# Nanobody variants against a Streptococcus iniae tetratricopeptide repeat protein

Target, a tetratricopeptide repeat protein from Streptococcus iniae (possibly a single domain): MTDKIDAAWNLFFQGKNDEAEALIADSFQFEKCQDFSFLNLMTYLYLGREDFDSALQVMKRYLELAAQQSDLEQQHIGLHQTAMVYRDMGEFAKALGFIQKEKEIIESYFSDDALKKSVNNYEQGYLRLKLGDSESAFPFMVQSLEQALKTEDLIAQACSYRGLGELYLAQKNKGQAKNHFLKALSLFEASGDSLGENDIHGFLKQC

Starting nanobody, numbered sequentially along its chain, as is the target: QVQLQESGGGLVQPGGSLRLSCAASGTTSFSDMAGWYRQAPGKERELVASILGWFFRYYAESVEGRFTISRDNVKNTLYLQMNSLKPEDTAMYYCRDNVTGSWGQGTQVTVSS

Backbone model:
Amino acid sequence: MTDKIDAAWNLFFQGKNDEAEALIADSFQFEKCQDFSFLNLMTYLYLGREDFDSALQVMKRYLELAAQQSDLEQQHIGLHQTAMVYRDMGEFAKALGFIQKEKEIIESYFSDDALKKSVNNYEQGYLRLKLGDSESAFPFMVQSLEQALKTEDLIAQACSYRGLGELYLAQKNKGQAKNHFLKALSLFEASGDSLGENDIHGFLKQC
Amino acid sequence: QVQLQESGGGLVQPGGSLRLSCAASGTTSFSDMAGWYRQAPGKERELVASILGWFFRYYAESVEGRFTISRDNVKNTLYLQMNSLKPEDTAMYYCRDNVTGSWGQGTQVTVSS
Repeated sequence: MTDKIDAAWNLFFQGKNDEAEALIADSFQFEKCQDFSFLNLMTYLYLGREDFDSALQVMKRYLELAAQQSDLEQQHIGLHQTAMVYRDMGEFAKALGFIQKEKEIIESYFSDDALKKSVNNYEQGYLRLKLGDSESAFPFMVQSLEQALKTEDLIAQACSYRGLGELYLAQKNKGQAKNHFLKALSLFEASGDSLGENDIHGFLKQC
Repeated sequence: QVQLQESGGGLVQPGGSLRLSCAASGTTSFSDMAGWYRQAPGKERELVASILGWFFRYYAESVEGRFTISRDNVKNTLYLQMNSLKPEDTAMYYCRDNVTGSWGQGTQVTVSS
């Protein structure tokens, strides 16, 4: 029924962003859109062009729609994705603000979801590190690992260990940084996450 | 390079369930962007479901509410749980690592009374 949206997603997942945009360009007005999937597609297409202002306007509509529907799952997702747009822009303080709003929803309505908690705490730690406050970041990254360890998600565990490694590196504790990076590497290897493995190899050179 | 192998297809009655698996060896990007596609005889290959990042899951309208995509990072495996199967779900199902562009060889799903 939304054949153009489905076809555009297929093109996007093939890396054919220009074709995906062309397919939907003449029938798209995201300001009145009622479809979260379409809004997500537009966000990723704008991000691919580094058109952050347009991506943020689409995410504003996403959050409006989630609030209109009282959809708590979409509210936390929309807050998280908005934060990632600001993070890509290097606007770390704004990104942290949205991650904190997402935390309120996760703690109030998804408090038994360890993965949601782990990912949120990871971003809170990471963003504080990028803002130059590695000391305040530690409790969040420790909590991220504690929550990830309650799951069987090795990539979430690896990301938390990597985050702790980065924090120790920022505090010039190369011994502890290396120890945590090696744990992250083992988990990325076990899960087959080559992008994560490459990240760690880069960090290990600093130890 | 990644090698992908689908499994779990078979013959099932309408209303039944199947769980497809896609095991990866070598380098993969299941954590970033991966998906399931299907191709019925005489039709084009179509996207069925994809994962993107931690929380986003895409589902084609024809399968939304019936199919669930997930991953198992311990086994380096992508899954498609297919419930309430219909004859129109009959197709060859393929997994794809959308970052590398790698395809599996496919597993047949046949829904027939």

None of these binders has been made or tested; all structures and binding effects are predictions.

## F56S

Q: The starting nanobody is the first template, the design a variant is built on and compared with. Its CDR2 residue F56 lies against target W9 and N40. Hypothetically, would F56S make binding worse or better?

A: Worse, the prediction says. Serine cannot be placed reliably, but it probably leaves bare the surface that the ring covered. The template is unchanged.

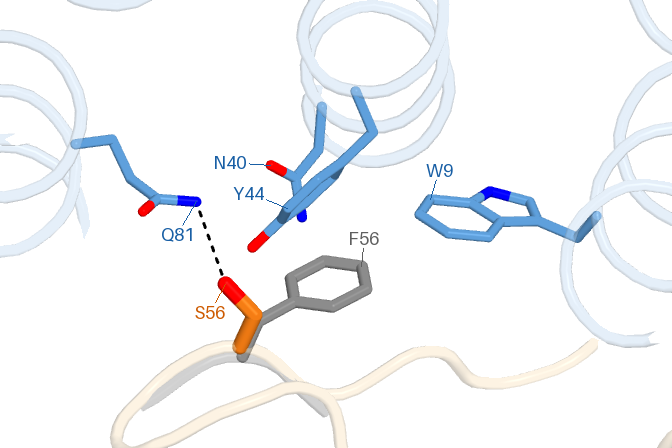
F56S near target W9, N40 and Y44, with the old side chain gray, the new one orange and target residues blue. Here and below, any dashes link polar atoms that lie close in one sampled model; the discussion ignores those that don't recur across predictions.

## S31H

Q: In CDR1, S31 touches target I155 and hydrogen-bonds to target D193. If you tried S31H, what outcome would you anticipate?

A: A predicted improvement. Histidine gives up the hydrogen bond but stays against I155, which its ring may cover better. Binder T27, D32 and W54 also gain contacts with target G192, L195 and D153, respectively. This variant becomes the template.

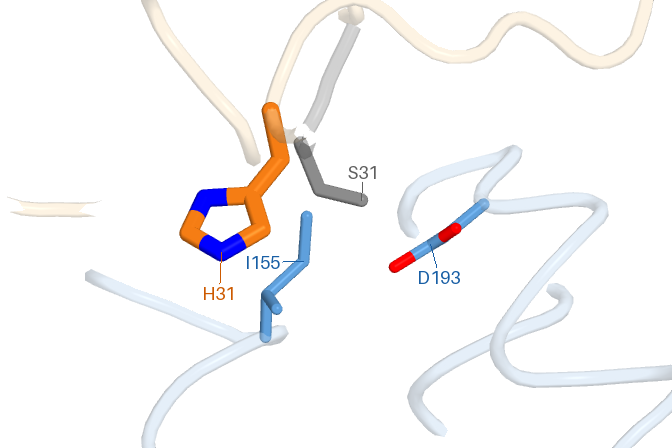
S31H beside target I155 and D193.

## F56T

Q: Judge the variant that puts threonine in place of binder F56, the ring resting on target W9 and N40: does binding drop?

A: Yes, predicted binding drops sharply. Threonine touches target Y44 instead, while binder Y58 loses target F13 and binder N98 gains it. A short, polar side chain is probably a poor substitute on this largely aromatic surface.

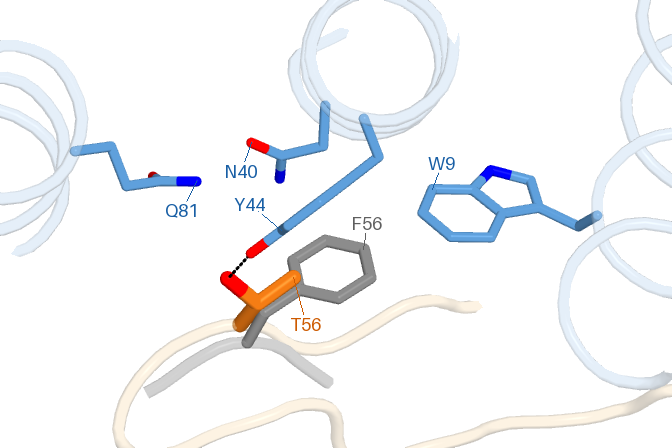
F56T with target W9, N40 and Y44.

## S50L

Q: CDR2 residue S50 sits against target F13. Would S50L make this binder worse or better?

A: Neither, in the prediction. Leucine touches target W9 as well as F13, and binder M33 and Y37 gain contacts, but binder W54 and Y58 lose some. The changes may cancel, and the template keeps serine.

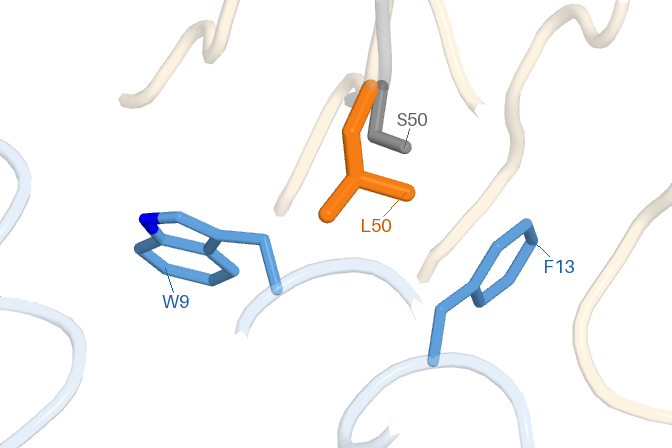
S50L beside target W9 and F13.

## W54Y

Q: W54, in CDR2, nestles among target L115, V119, D153, I155 and A156. What would you expect from W54Y?

A: A steep decline in predicted binding. The tyrosine's position is uncertain. This mostly hydrophobic patch probably needs tryptophan's broad double ring, which a smaller ring with a polar tip cannot match.

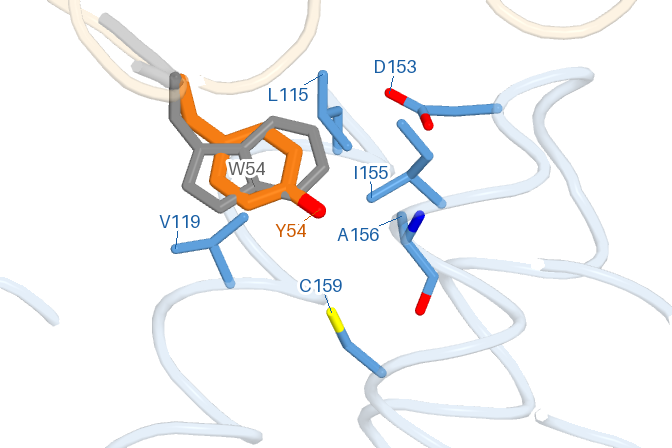
W54Y among target L115, V119, D153, I155 and A156.

## F55P

Q: CDR2 residue F55 contacts target H76, I77, H80, K116 and V119. Judge the F55P variant: does binding drop?

A: Yes, modelled binding falls a long way. No dependable placement emerges for proline. It removes the aromatic ring and restricts the backbone, so it may both vacate the site and distort the loop.

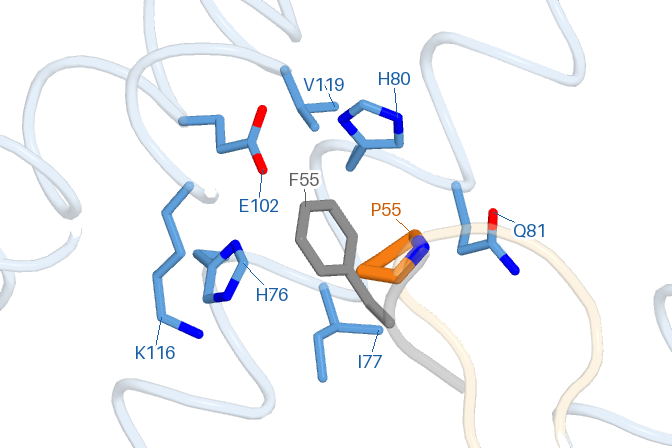
F55P near target H76, I77, H80, K116 and V119.

## L52Y

Q: L52, also in CDR2, leans on target Y44. Hypothetically, would L52Y weaken or strengthen binding?

A: It is predicted to weaken it. Tyrosine still touches Y44, so the contacts do not explain the loss. Its greater bulk or its hydroxyl may fit less well than compact, nonpolar leucine.

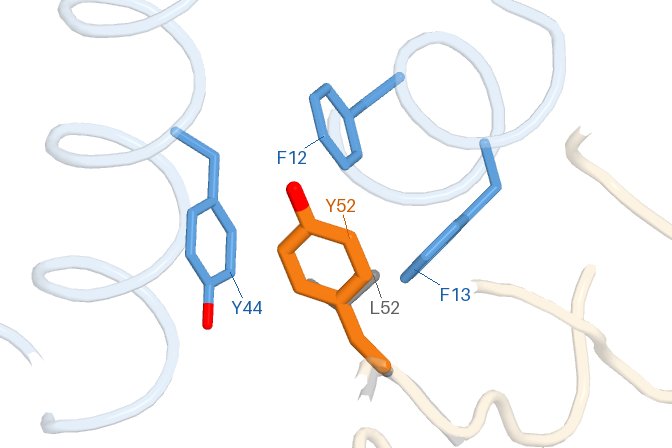
L52Y with target F12, F13 and Y44.

## F55Y

Q: Binder F55 rests against target H76, I77, H80, K116 and V119. If you tried F55Y, what would you anticipate?

A: An improvement in computed binding. Tyrosine keeps those partners except K116. Binder N76 reaches target G192, while binder Y58 and V74 lose target F13 and L154, respectively. The hydroxyl may suit the polar residues around the ring, though no new hydrogen bond appears to explain the gain. The replacement joins S31H in the template.

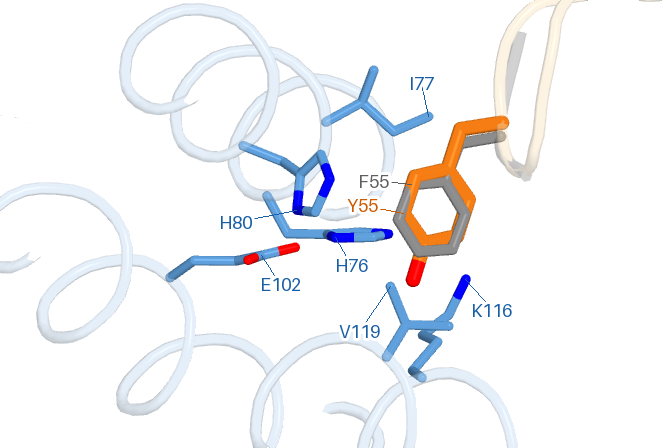
F55Y near target H76, I77, H80, E102, K116 and V119.

## F56S with H31 and Y55

Q: In this template, binder F56 touches target W9, N40 and Y44. Judge F56S in this setting: does binding drop?

A: Yes, it is again predicted to drop. Serine hydrogen-bonds to N40 and Y44 but leaves W9. Binder L52 gains target W9 and F12, and binder E61 loses its hydrogen bond to target T2. The new bonds apparently cannot repay the loss of nonpolar bulk.

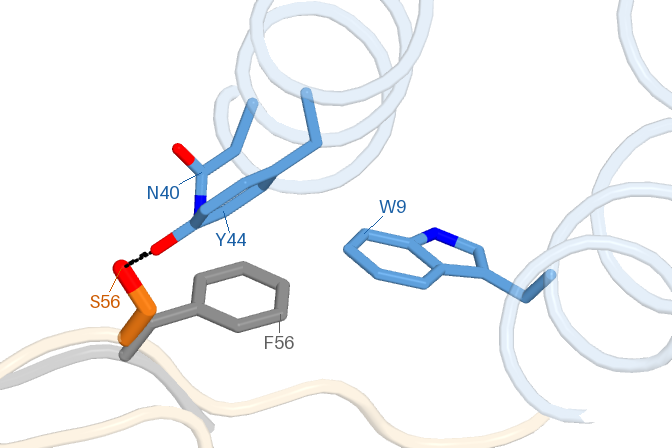
F56S beside target W9, N40 and Y44.

## L52N

Q: Would replacing binder L52, which lies against target Y44, with asparagine make binding worse or better?

A: Much worse, by prediction, and the new side chain has no reliable position. Asparagine is close to leucine in size, so the likely problem is polarity: an amide gives up favorable contacts with water to sit among aromatic rings.

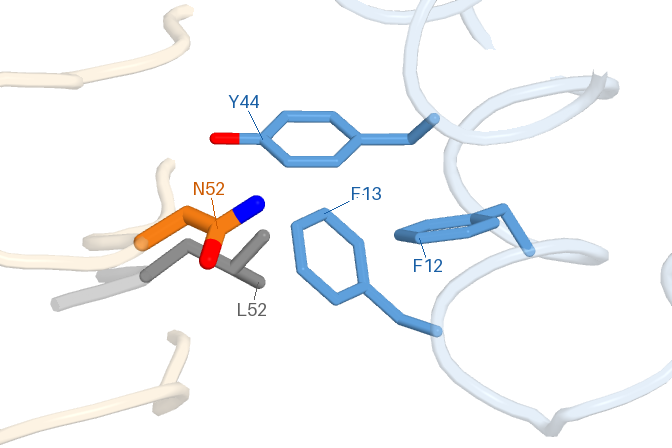
L52N near target F12, F13 and Y44.

## T28R

Q: The backbone of CDR1 residue T28 hydrogen-bonds to target G192 and S194. What outcome would you anticipate for T28R?

A: A large predicted decline. Arginine only grazes G192, the hydrogen bonds disappear, and neighboring binder T27 loses both G192 and S194. Binder E61 also loses a bond to target D6. The long, charged side chain may prevent the backbones from meeting closely.

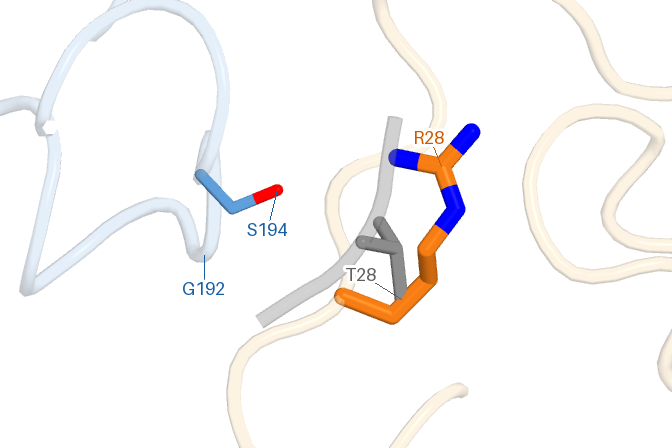
T28R beside target G192 and S194.

## L52S

Q: Judge the variant with serine in place of binder L52, the neighbor of target Y44: does binding drop?

A: Yes, heavily, in the model. Serine hydrogen-bonds to Y44 but no longer packs against it. Together with the asparagine and tyrosine results, this suggests a need for a medium-sized hydrophobic side chain.

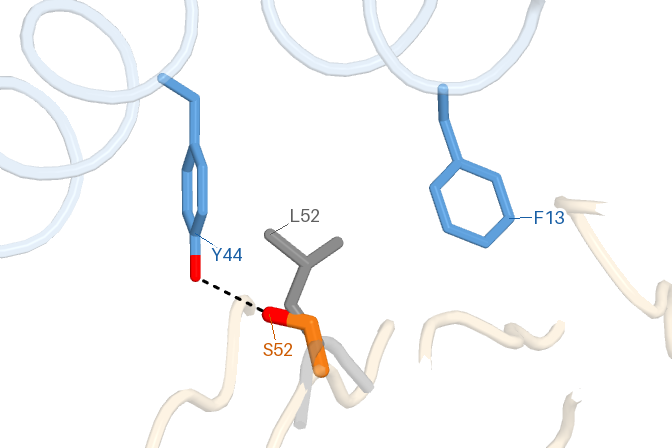
L52S with target F13 and Y44.

## S50G

Q: Binder S50 touches target F13. Hypothetically, would S50G make binding worse or better?

A: Far better, according to the prediction. Glycine itself hardly meets F13, but binder M33 gains target F12, L52 gains target W9, and V74 regains target L154. Binder L47 loses target W9, and E61 its bond to target T2. Since leucine here was neutral, simple crowding is an incomplete explanation; glycine's flexibility or lack of a side chain may let its neighbors settle better. This variant becomes the template.

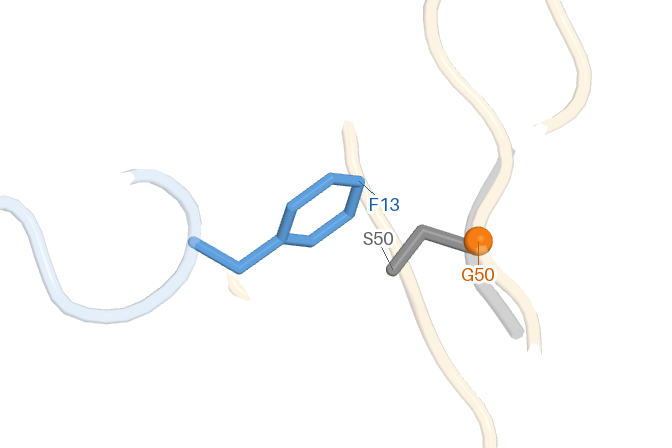
S50G beside target F13.

## S29F

Q: In CDR1, S29 hydrogen-bonds to target S194. If you tried S29F, what would you expect?

A: A decline in modelled binding. Phenylalanine lies against target S194 and L195, but the hydrogen bond is gone. Binder T27, N73 and N76 also lose packing with target G192, D153 and S191, respectively. The ring probably nudges this edge of the interface out of place.

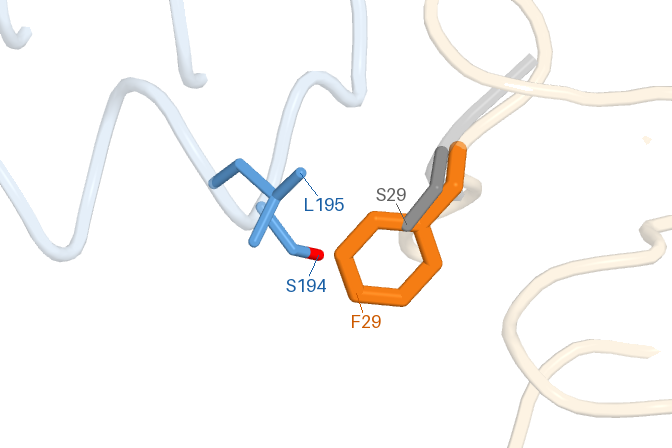
S29F with target S194 and L195.

## Y55W

Q: Binder Y55 contacts target H76, I77, H80 and V119. Judge the Y55W variant: does binding drop?

A: No, predicted binding holds about steady. Tryptophan keeps those partners and adds target L115 and K116. The site seems to accept a larger ring without rewarding it, so the template retains tyrosine.

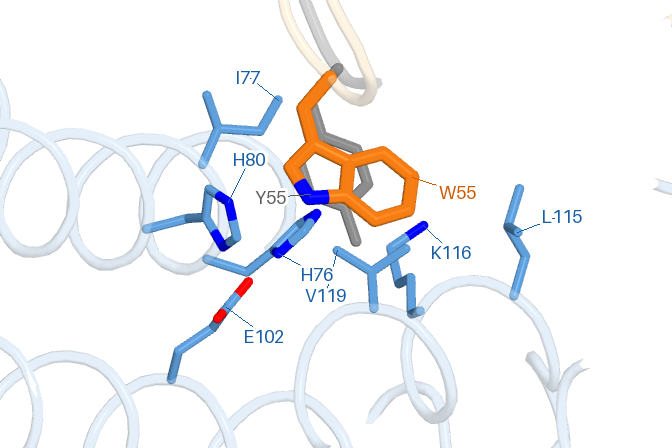
Y55W among target H76, I77, H80, L115, K116 and V119.

## F56L

Q: Binder F56 lies against target W9, N40 and Y44. Would F56L make binding worse or better?

A: Neither, as computed. Leucine touches only Y44, yet it is tolerated where serine and threonine were not. Threonine also touched Y44, so hydrophobic bulk probably matters more than the particular partners or an aromatic ring. The template keeps phenylalanine.

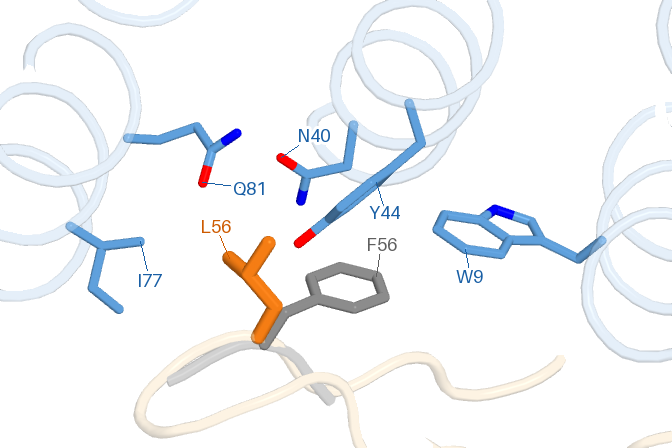
F56L near target W9, N40 and Y44.

## Y55Q

Q: The ring of binder Y55 meets target H76, I77, H80 and V119. What would you anticipate from Y55Q?

A: A severe predicted decline. Glutamine keeps only I77. Phenylalanine, tyrosine and tryptophan all reach both histidines and V119, which suggests that the site needs a flat ring that a flexible amide cannot imitate.

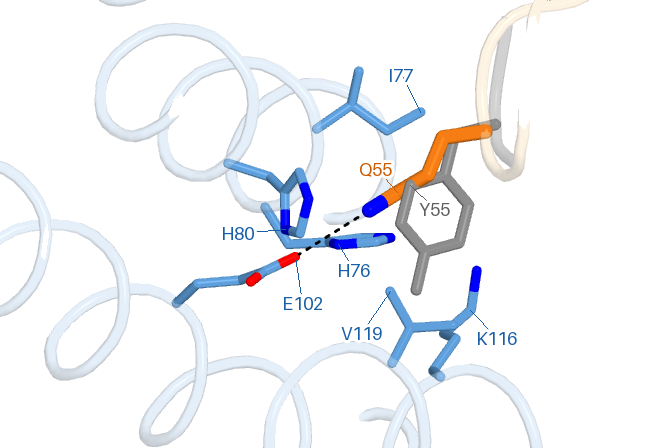
Y55Q with target H76, I77, H80 and V119.

## H31N

Q: Binder H31 rests on target I155. Judge the H31N variant: does binding drop?

A: Yes, the prediction has it dropping. Asparagine still touches I155, so the contacts offer no clear cause. Histidine also outperforms serine, perhaps because its ring covers the isoleucine better than either smaller side chain.

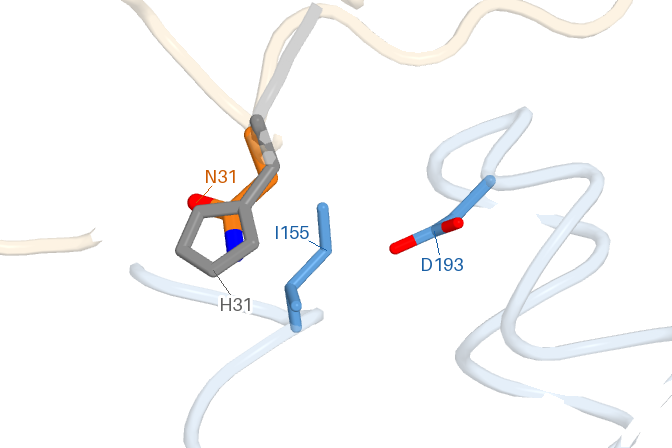
H31N beside target I155 and D193.

## The resulting design

The best design carries S31H, S50G and F55Y. It is predicted to bind far better than the starting nanobody, and its interface is modelled with confidence.

Final sequence: QVQLQESGGGLVQPGGSLRLSCAASGTTSFHDMAGWYRQAPGKERELVAGILGWYFRYYAESVEGRFTISRDNVKNTLYLQMNSLKPEDTAMYYCRDNVTGSWGQGTQVTVSS

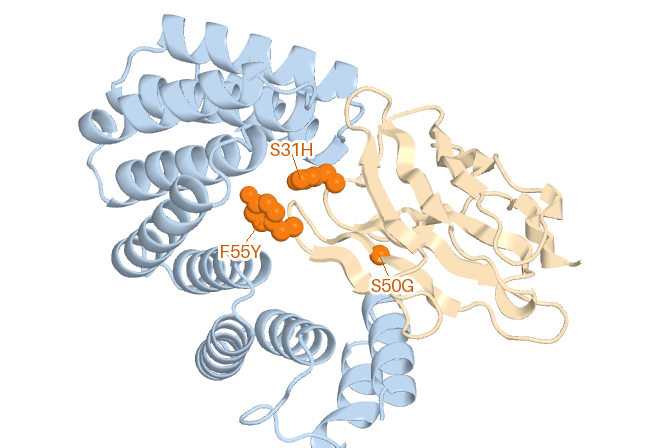
The whole final complex, with the target pale blue, the binder pale orange and side chains that differ from the start as orange spheres.

## What this target wants from a binder

The predictions favor a hydrophobic CDR2 at the heart of the interface. Binder position 54 prefers tryptophan against target L115, V119, I155 and A156. Position 55 needs an aromatic ring against target H76, I77 and H80, with tyrosine ahead of phenylalanine and tryptophan about level with tyrosine. Facing the aromatic patch of target W9, F12, F13 and Y44, the predictions favor leucine at 52, phenylalanine or leucine at 56, and glycine at 50.

In CDR1, they favor histidine at 31 against target I155, and the small polar residues T28 and S29, which hydrogen-bond to the target stretch from G192 to S194.

They argue against bulky replacements at 28 and 29, tyrosine at 52 or 54, proline or glutamine at 55, and small polar side chains at 52 and 56. At those last two positions, even new hydrogen bonds do not make up for lost hydrophobic packing in the modelled complexes.